Editing a nanobody against a Streptomyces ANTAR domain-containing protein

Target sequence: MSPSSPDPHTQSPAVSVDELVAELERVRAENRQLRQALASHAVIDQAIGVLTVLGRISPDDGFTVLREISQHTNIKLSAVAEHVLKYAQGAALPDVLLEEVRSALTRHTGGDRPL

Starting nanobody: QVQLQESGGGLVQPGSSLRLSCAASGFPFKVFDMHWVRQAPGKGPEWVSIITNKGKYTNYATSVKGRFSISRDNPSKTLYLQMNSLRPEDSAVYYCARSSGPYGDGPDDLDGLDYRGQGTQVTVSS

A model of the two together, with the target as the first chain:
């Protein structure tokens, strides 16, 4: 009757190559998502900064204003942010955006801020 | 694989407070901006609030501003909604939802959401 005890060196609890490849792919995918989130948020954060100057408003109000502009014009937030950044560099805003930027900043500035 | 599980709903009287929780798994929670959405019986979904991935910015629907507070704990992968001064019109199923793009990139508040949980019922009874 043969012993069924395995060799301790063959019983290593080693993770298989397939398991290591899967974990590497998961970590790589997470890393790509983190990098993409960092880059995409940076453009919008910069636009918020421009709005804080233009409206003399807080960053929280700048975020609110940027979202209102996007919603009222039916333009993606990231696209609005790019237009705002180009405007800060001297480019013209498309008329629909210029009108809404002024309106949104007025709703969140001047009338409600202490003087 | 993406899982969002809401809890903390219940039946309360007007003026009460509730704190909702949303446990997230199956994705890198700290990467994503998160939202609360609610749906009353016989009505379409209504966007409630957003919090950005690092918690830097928040925003609220006009109907809840000043009464509700969104927060997140990235280490525990948990999203929260503190609801104060509850009114009968706040009665709904509340869902946490994941943003598909940065800061709710869609031009409609609901358009930028790709996953939501099963919801938790909040009933404010007169």
């Amino acid at each position: 009757m043969s012993p069924s005890s395995p060799d301790p060196h063959t019983q290593s609890p080693a993770v298989s190559v397939d398991e290591l490849v899967a974990e590497l792919e998961r970590v790589r995918a997470e890393n790509r998502q983190l990098r993409q989130a960092l880059a995409s948020h940076a453009v919008i954060d910069q636009a918020i900064g421009v709005l804080t100057v233009l409206g003399r408003i807080s960053p929280d109000d700048g975020f609110t204003v940027l979202r209102e502009i996007s919603q009222h014009t039916n333009i993606k937030l990231s696209a609005v942010a790019e237009h705002v950044l180009k405007y800060a560099q001297g480019a013209a805003l498309p008329d629909v955006l210029l009108e809404e930027v002024r309106s949104a900043l007025t709703r969140h500035t001047g009338g409600d801020r202490p003087l | 694989q993406v899982q969002l599980q809401e809890s903390g709903g219940g039946l309360v009287q007007p003026g009460s407070s509730l704190r909702l929780s949303c446990a997230a798994s199956g994705f890198p929670f700290k990467v994503f901006d998160m939202h609360w959405v609610r749906q009353a019986p016989g009505k379409g979904p209504e966007w409630v609030s957003i919090i950005t991935n690092k918690g830097k910015y928040t925003n609220y629907a006009t109907s809840v501003k000043g009464r509700f507070s969104i927060s997140r704990d990235n280490p525990s992968k948990t999203l929260y909604l503190q609801m104060n001064s509850l009114r009968p019109e706040d009665s709904a199923v509340y869902y946490c939802a994941r943003s598909s793009g940065p800061y709710g990139d869609g031009p409609d508040d609901l358009d930028g959401l790709d996953y939501r949980g099963q919801g938790t019922q909040v009933t404010v009874s007169s």

The site is mostly helical. The binder's CDR1 loop meets target E30, Q33 and L34, CDR2 covers a surface around target H41 and F63, and CDR3 reaches from target S40 to N74–S78. Numbering is sequential along each chain and follows no antibody scheme. All structures here are computed, so every effect on binding is a prediction, not a measurement.

1. Binder P28, in CDR1, rests against target E30 and Q33. What does P28D do? The modelled interface deteriorates. The aspartate finds no lasting partner, and neighbouring binder K30 and V31 lose contact with target L34 and Q33, respectively. Repulsion from target E30 or the loss of proline's rigidity may unsettle the loop.

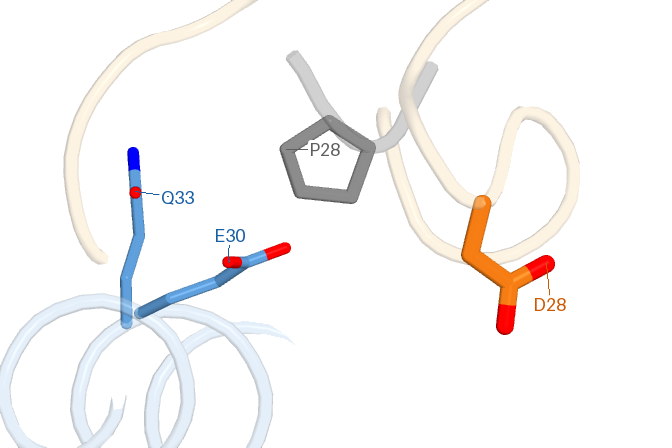
P28D beside target E30 and Q33, with the old side chain gray, the new one orange and target residues blue. In every panel, a dashed line is a polar contact in that particular model; only those that persist from model to model count as bonds in the text.

2. Binder N53, in CDR2, touches target H41, while binder P102, in CDR3, meets target S40, H41 and I44. How does N53D/P102G fare? It is predicted to bind far more weakly. No reliable bound arrangement emerges, so contacts cannot show which edit is responsible.

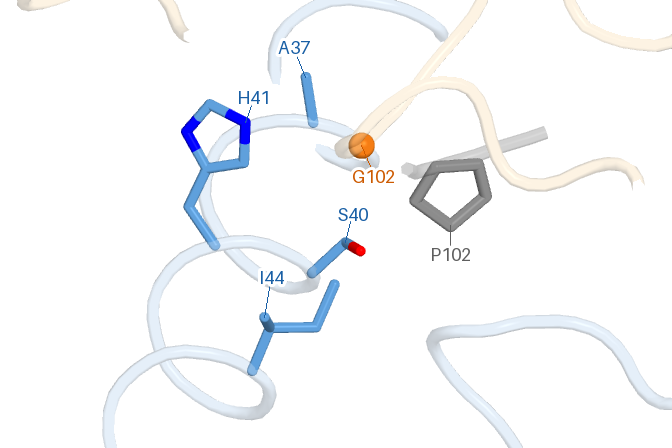
P102G with target A37, S40, H41 and I44.

3. In CDR3, binder Y103 lies against target H41, I44, F63 and L77, hydrogen-bonding to D45 and, through its backbone, R67. What follows from Y103W? The modelled interface deteriorates, and the binder's placement becomes uncertain. Tryptophan is still aromatic, but it lacks the hydroxyl and may be too bulky here.

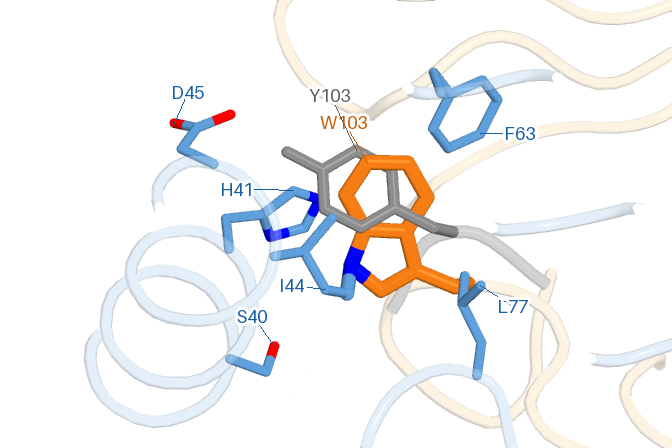
Y103W among target H41, I44, D45, F63 and L77.

4. Binder Y57, in CDR2, covers target I48, P59, D60 and F63. What happens with Y57E? Predicted binding is far weaker, with no dependable model of the complex. Glutamate probably suits this patch poorly, removing a ring from nonpolar neighbours and bringing negative charge near target D60.

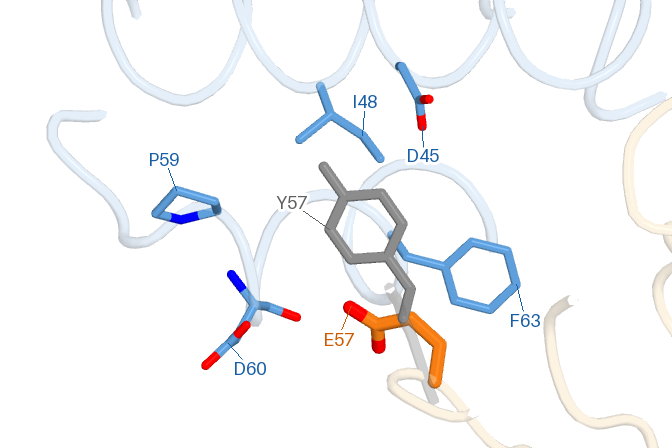
Y57E with target D45, I48, P59, D60 and F63.

5. What does N53S do to a binder whose asparagine leans on target H41? The modelled interface deteriorates, leaving no trustworthy contacts to inspect. Serine is also polar, but may be too short to stand in for the amide.

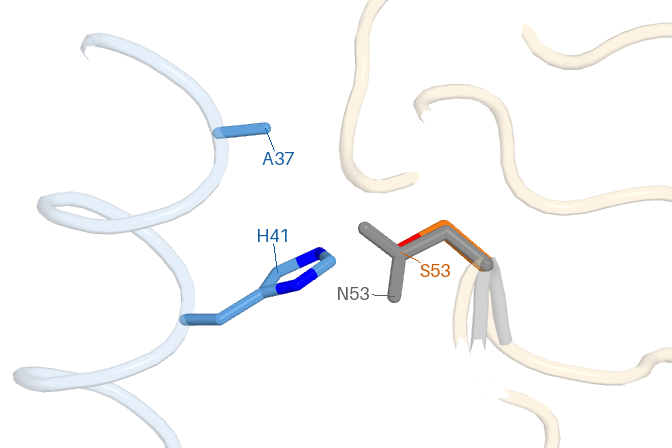
N53S near target A37 and H41.

6. Binder N53 touches target H41, whereas binder G101, in CDR3, has no stable partner. How does N53D/G101H compare? It is predicted to bind more weakly. Binder D53 still meets target H41, and binder H101 makes no steady contact. Elsewhere, binder P102 trades target I44 for A37. A neutral amide may suit position 53 better than an acid, though neither edit is isolated.

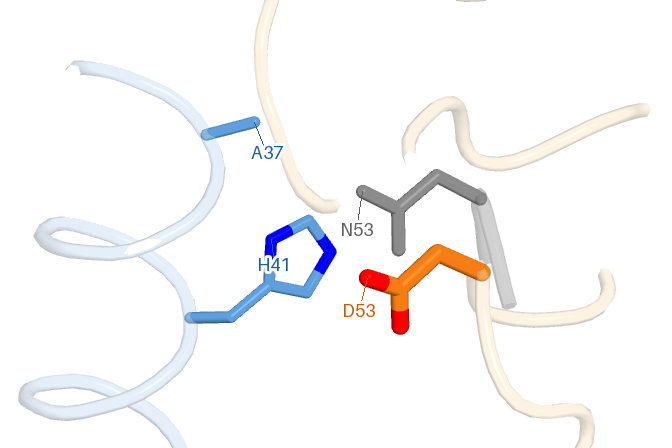
N53D beside target A37 and H41.

7. In CDR3, binder G101 lacks a steady contact and G104 only grazes target R67. What comes of G101H/G104Y? The modelled interface improves, and this variant replaces the starting design as the current lead. Binder Y104 lies against target R67 and L77, while binder H101 remains unengaged. Binder F32, W47 and T52 gain contacts, and P102 leaves target S40 and H41. The new ring plausibly helps by covering leucine and the flat face of arginine, but the histidine may contribute indirectly.

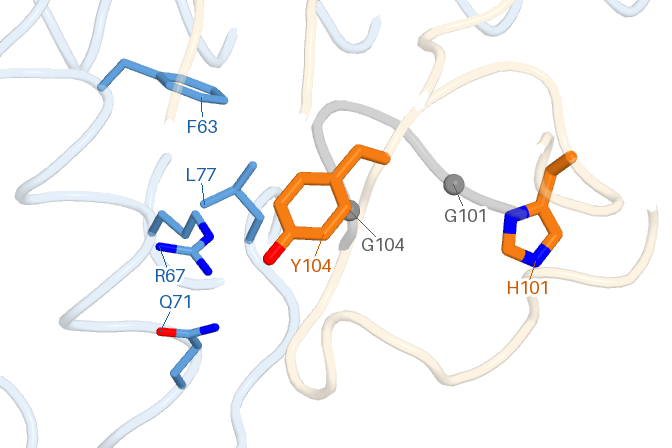
G101H/G104Y with target F63, R67, Q71 and L77.

8. Binder V31, in CDR1, sits against target Q33 and L34. What is the effect of V31K? The variant is predicted to bind far more weakly than the current lead and cannot be placed reliably. A long, charged lysine probably fits badly where compact valine met leucine.

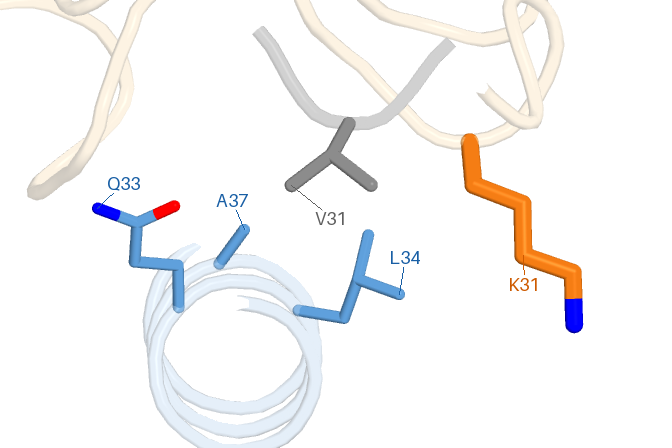
V31K near target Q33, L34 and A37.

9. Binder P28 now touches target E30, and binder V31 meets target Q33 and L34. What about P28T/V31K? The modelled interface deteriorates sharply, with no clear bound position. The lysine alone caused a large loss, so this trial says little about threonine.

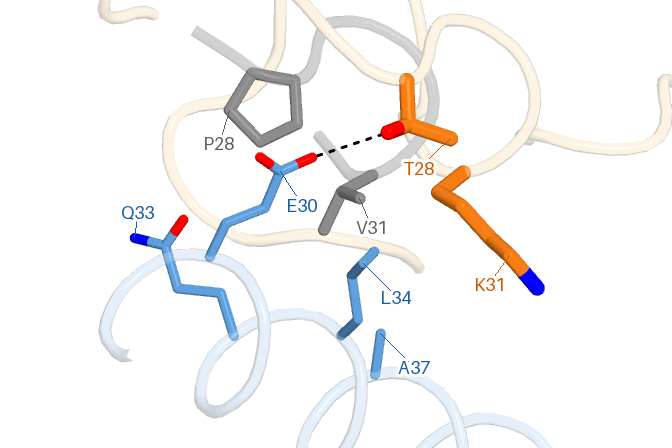
P28T/V31K with target E30, Q33, L34 and A37.

10. Binder D109, in CDR3, forms a salt bridge with target R67 and a hydrogen bond to Q71. How does D109W fare? Predicted binding weakens. Tryptophan rests on target R67 but makes neither polar interaction, and binder N53 loses a hydrogen bond to target H41. Bulk apparently cannot replace the charge pairing.

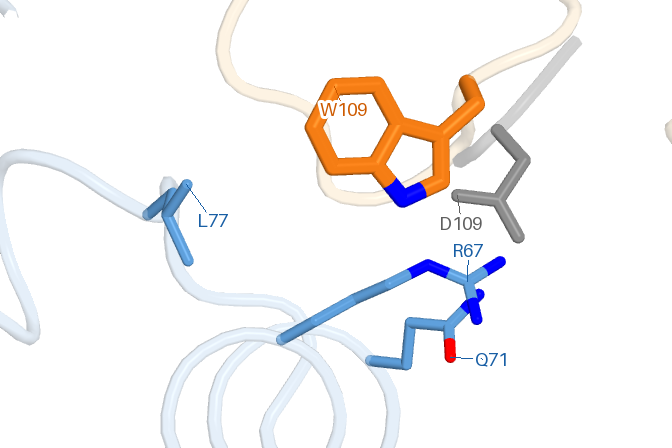
D109W beside target R67, Q71 and L77.

11. Binder N59, in CDR2, touches target F63 and hydrogen-bonds to T64 and R67. Binder D105, in CDR3, touches target K76 and hydrogen-bonds to L77 and S78. What does N59R/D105G do? The modelled interface deteriorates greatly, and its geometry is uncertain. The new arginine may repel target R67, while glycine cannot make aspartate's side-chain bonds; either could matter.

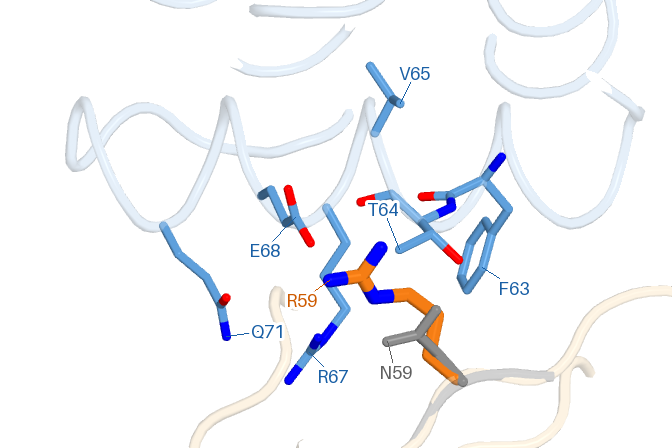
N59R, with the variant laid onto the earlier design's pose, near target F63, T64, R67 and E68.

12. In the current lead, binder P102 rests on target Q33 and A37. What happens with P102G alone? It is predicted to bind far more tightly and becomes the current lead. The glycine backbone hydrogen-bonds to target H41. CDR1 also resettles, with binder P28 and F32 on target L34 and binder V31 on target L38. Removing proline's ring probably frees the backbone to make the new bond. Trial 2 included the same edit, but alongside N53D and without G101H/G104Y, so context appears to matter.

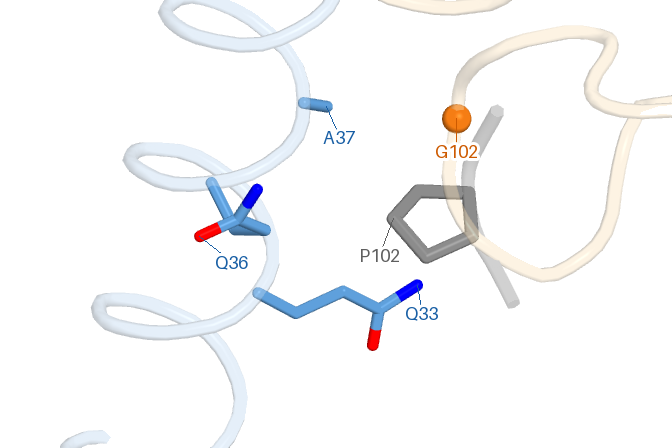
P102G with target Q33, Q36 and A37.

13. Binder Y103 now lies along target A37, S40 and H41, while binder D105 holds target K76, L77 and S78. How does Y103S/D105E compare? The modelled interface deteriorates markedly. Serine only brushes target S40 and H41, and glutamate scarcely meets target L77, losing aspartate's hydrogen bonds. One replacement seems too small and the other too long, though their shares are unknown.

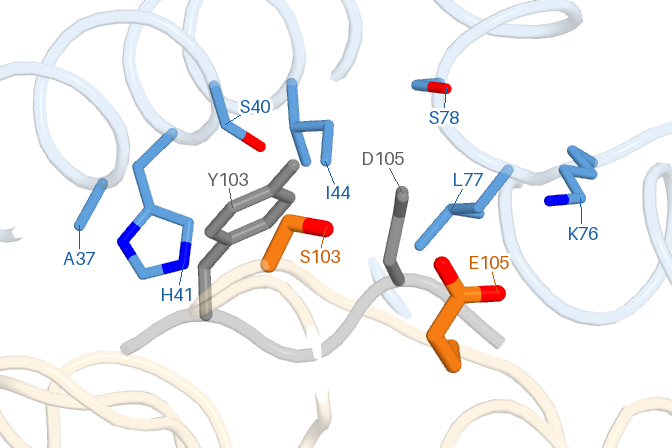
Y103S/D105E with target A37, S40, H41, K76, L77 and S78.

14. Binder Y103 covers target A37, S40 and H41. Further along CDR3, P107 touches target N74 and K76, its backbone hydrogen-bonding to Q71. What follows from Y103W/P107A? Binding is predicted to be much weaker. Tryptophan meets target Q36, A37 and S40 but leaves H41, and alanine keeps only target N74. Both edits may cost something, as Y103W was already unfavourable alone in the starting design.

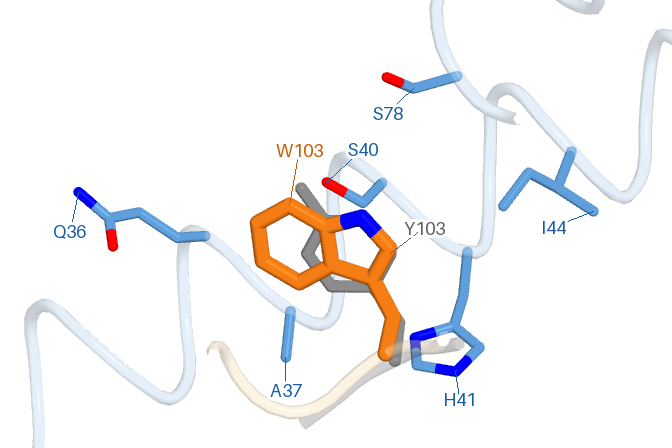
Y103W near target Q36, A37, S40 and H41.

15. Binder V31 touches target L38, and binder Y104 covers target R67 and L77. What does V31F/Y104G bring? A large deterioration of the modelled interface follows, without a credible bound arrangement. Phenylalanine may crowd CDR1 while glycine removes the ring from CDR3, but these effects cannot be separated.

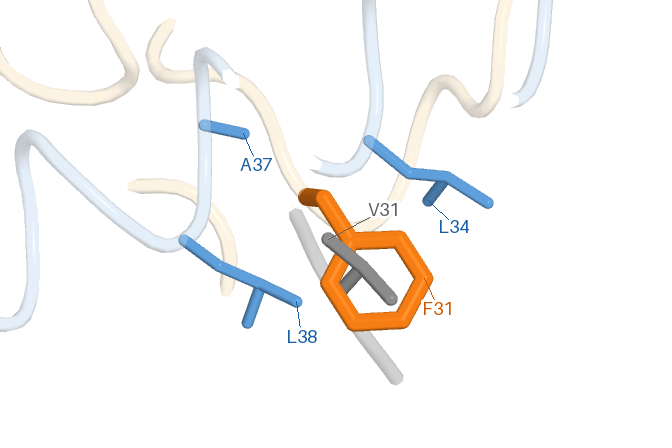
V31F beside target L34, A37 and L38.

16. Binder K56, in CDR2, forms a salt bridge with target D45, and binder P107 engages target Q71, N74 and K76. How does K56N/P107T fare? It is predicted to bind far more weakly, and its placement is unresolved. The lost positive charge, a looser CDR3, or both could be responsible.

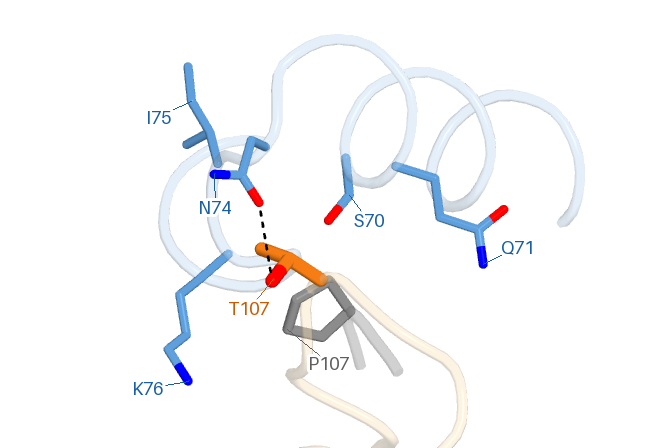
P107T with target Q71, N74, I75 and K76.

17. Binder Y57 hydrogen-bonds to target D45 and covers I48, P59 and F63, while the backbone of binder T58 bonds to target D60. What is the effect of Y57W/T58K? The modelled interface deteriorates severely. The binder shifts, leaving tryptophan on target F63 and R67 and lysine without a steady partner. Tyrosine's size and hydroxyl may be needed here, although the lysine could also drive the shift.

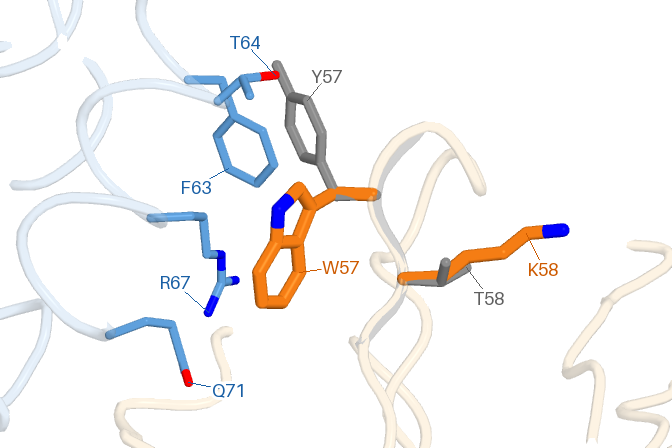
Y57W/T58K, with the old binder laid onto the new pose, near target F63, T64, R67 and Q71.

18. Binder V31 rests on target L38. What does V31M do? Predicted binding is much weaker. Methionine touches target A37 and L38 and makes a backbone hydrogen bond to H41, but the binder moves: its D33 loses target H41 and its F32 loses target L34. The longer side chain seems to gain local contacts at its neighbours' expense.

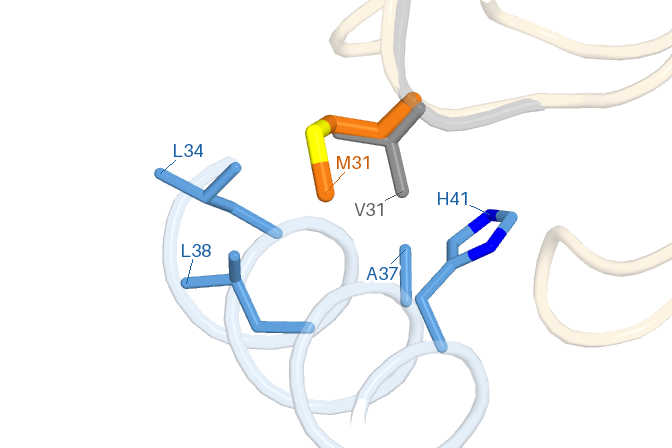
V31M, with the old binder laid onto the new pose, beside target L34, A37, L38 and H41.

The best design comes from trial 12. It carries G101H/P102G/G104Y and is predicted to bind far more tightly than the starting nanobody.

Final sequence: QVQLQESGGGLVQPGSSLRLSCAASGFPFKVFDMHWVRQAPGKGPEWVSIITNKGKYTNYATSVKGRFSISRDNPSKTLYLQMNSLRPEDSAVYYCARSSHGYYDGPDDLDGLDYRGQGTQVTVSS

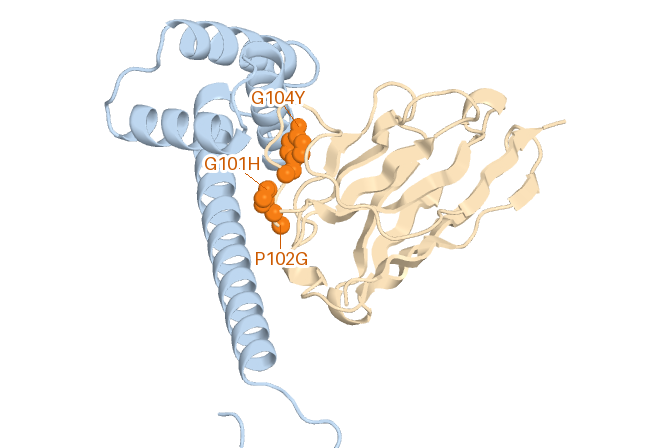
The whole final complex, with the target pale blue, the binder pale orange and side chains that differ from the start as orange spheres.

Against this target, the predictions favor a CDR3 with glycine at 102, whose backbone reaches target H41, and tyrosines at 103 and 104. The latter, introduced together with binder H101, covers target R67 and L77. They also favor keeping binder D105 against target L77 and S78, binder P107 by target N74 and K76, and binder D109 paired with target R67, although positions 105 and 107 were changed only alongside others.

In CDR2, the models prefer a neutral amide at 53 beside target H41 and tyrosine at 57 over target I48, P59 and F63. Paired edits give less direct support for binder K56 opposite target D45 and binder N59 by target T64 and R67. In CDR1, proline at 28 and compact valine at 31 suit target L34 and L38. The predictions argue against acids at binder positions 28 and 57, larger or charged side chains at 31, and tryptophan in place of the interface tyrosine at 103 or the aspartate at 109.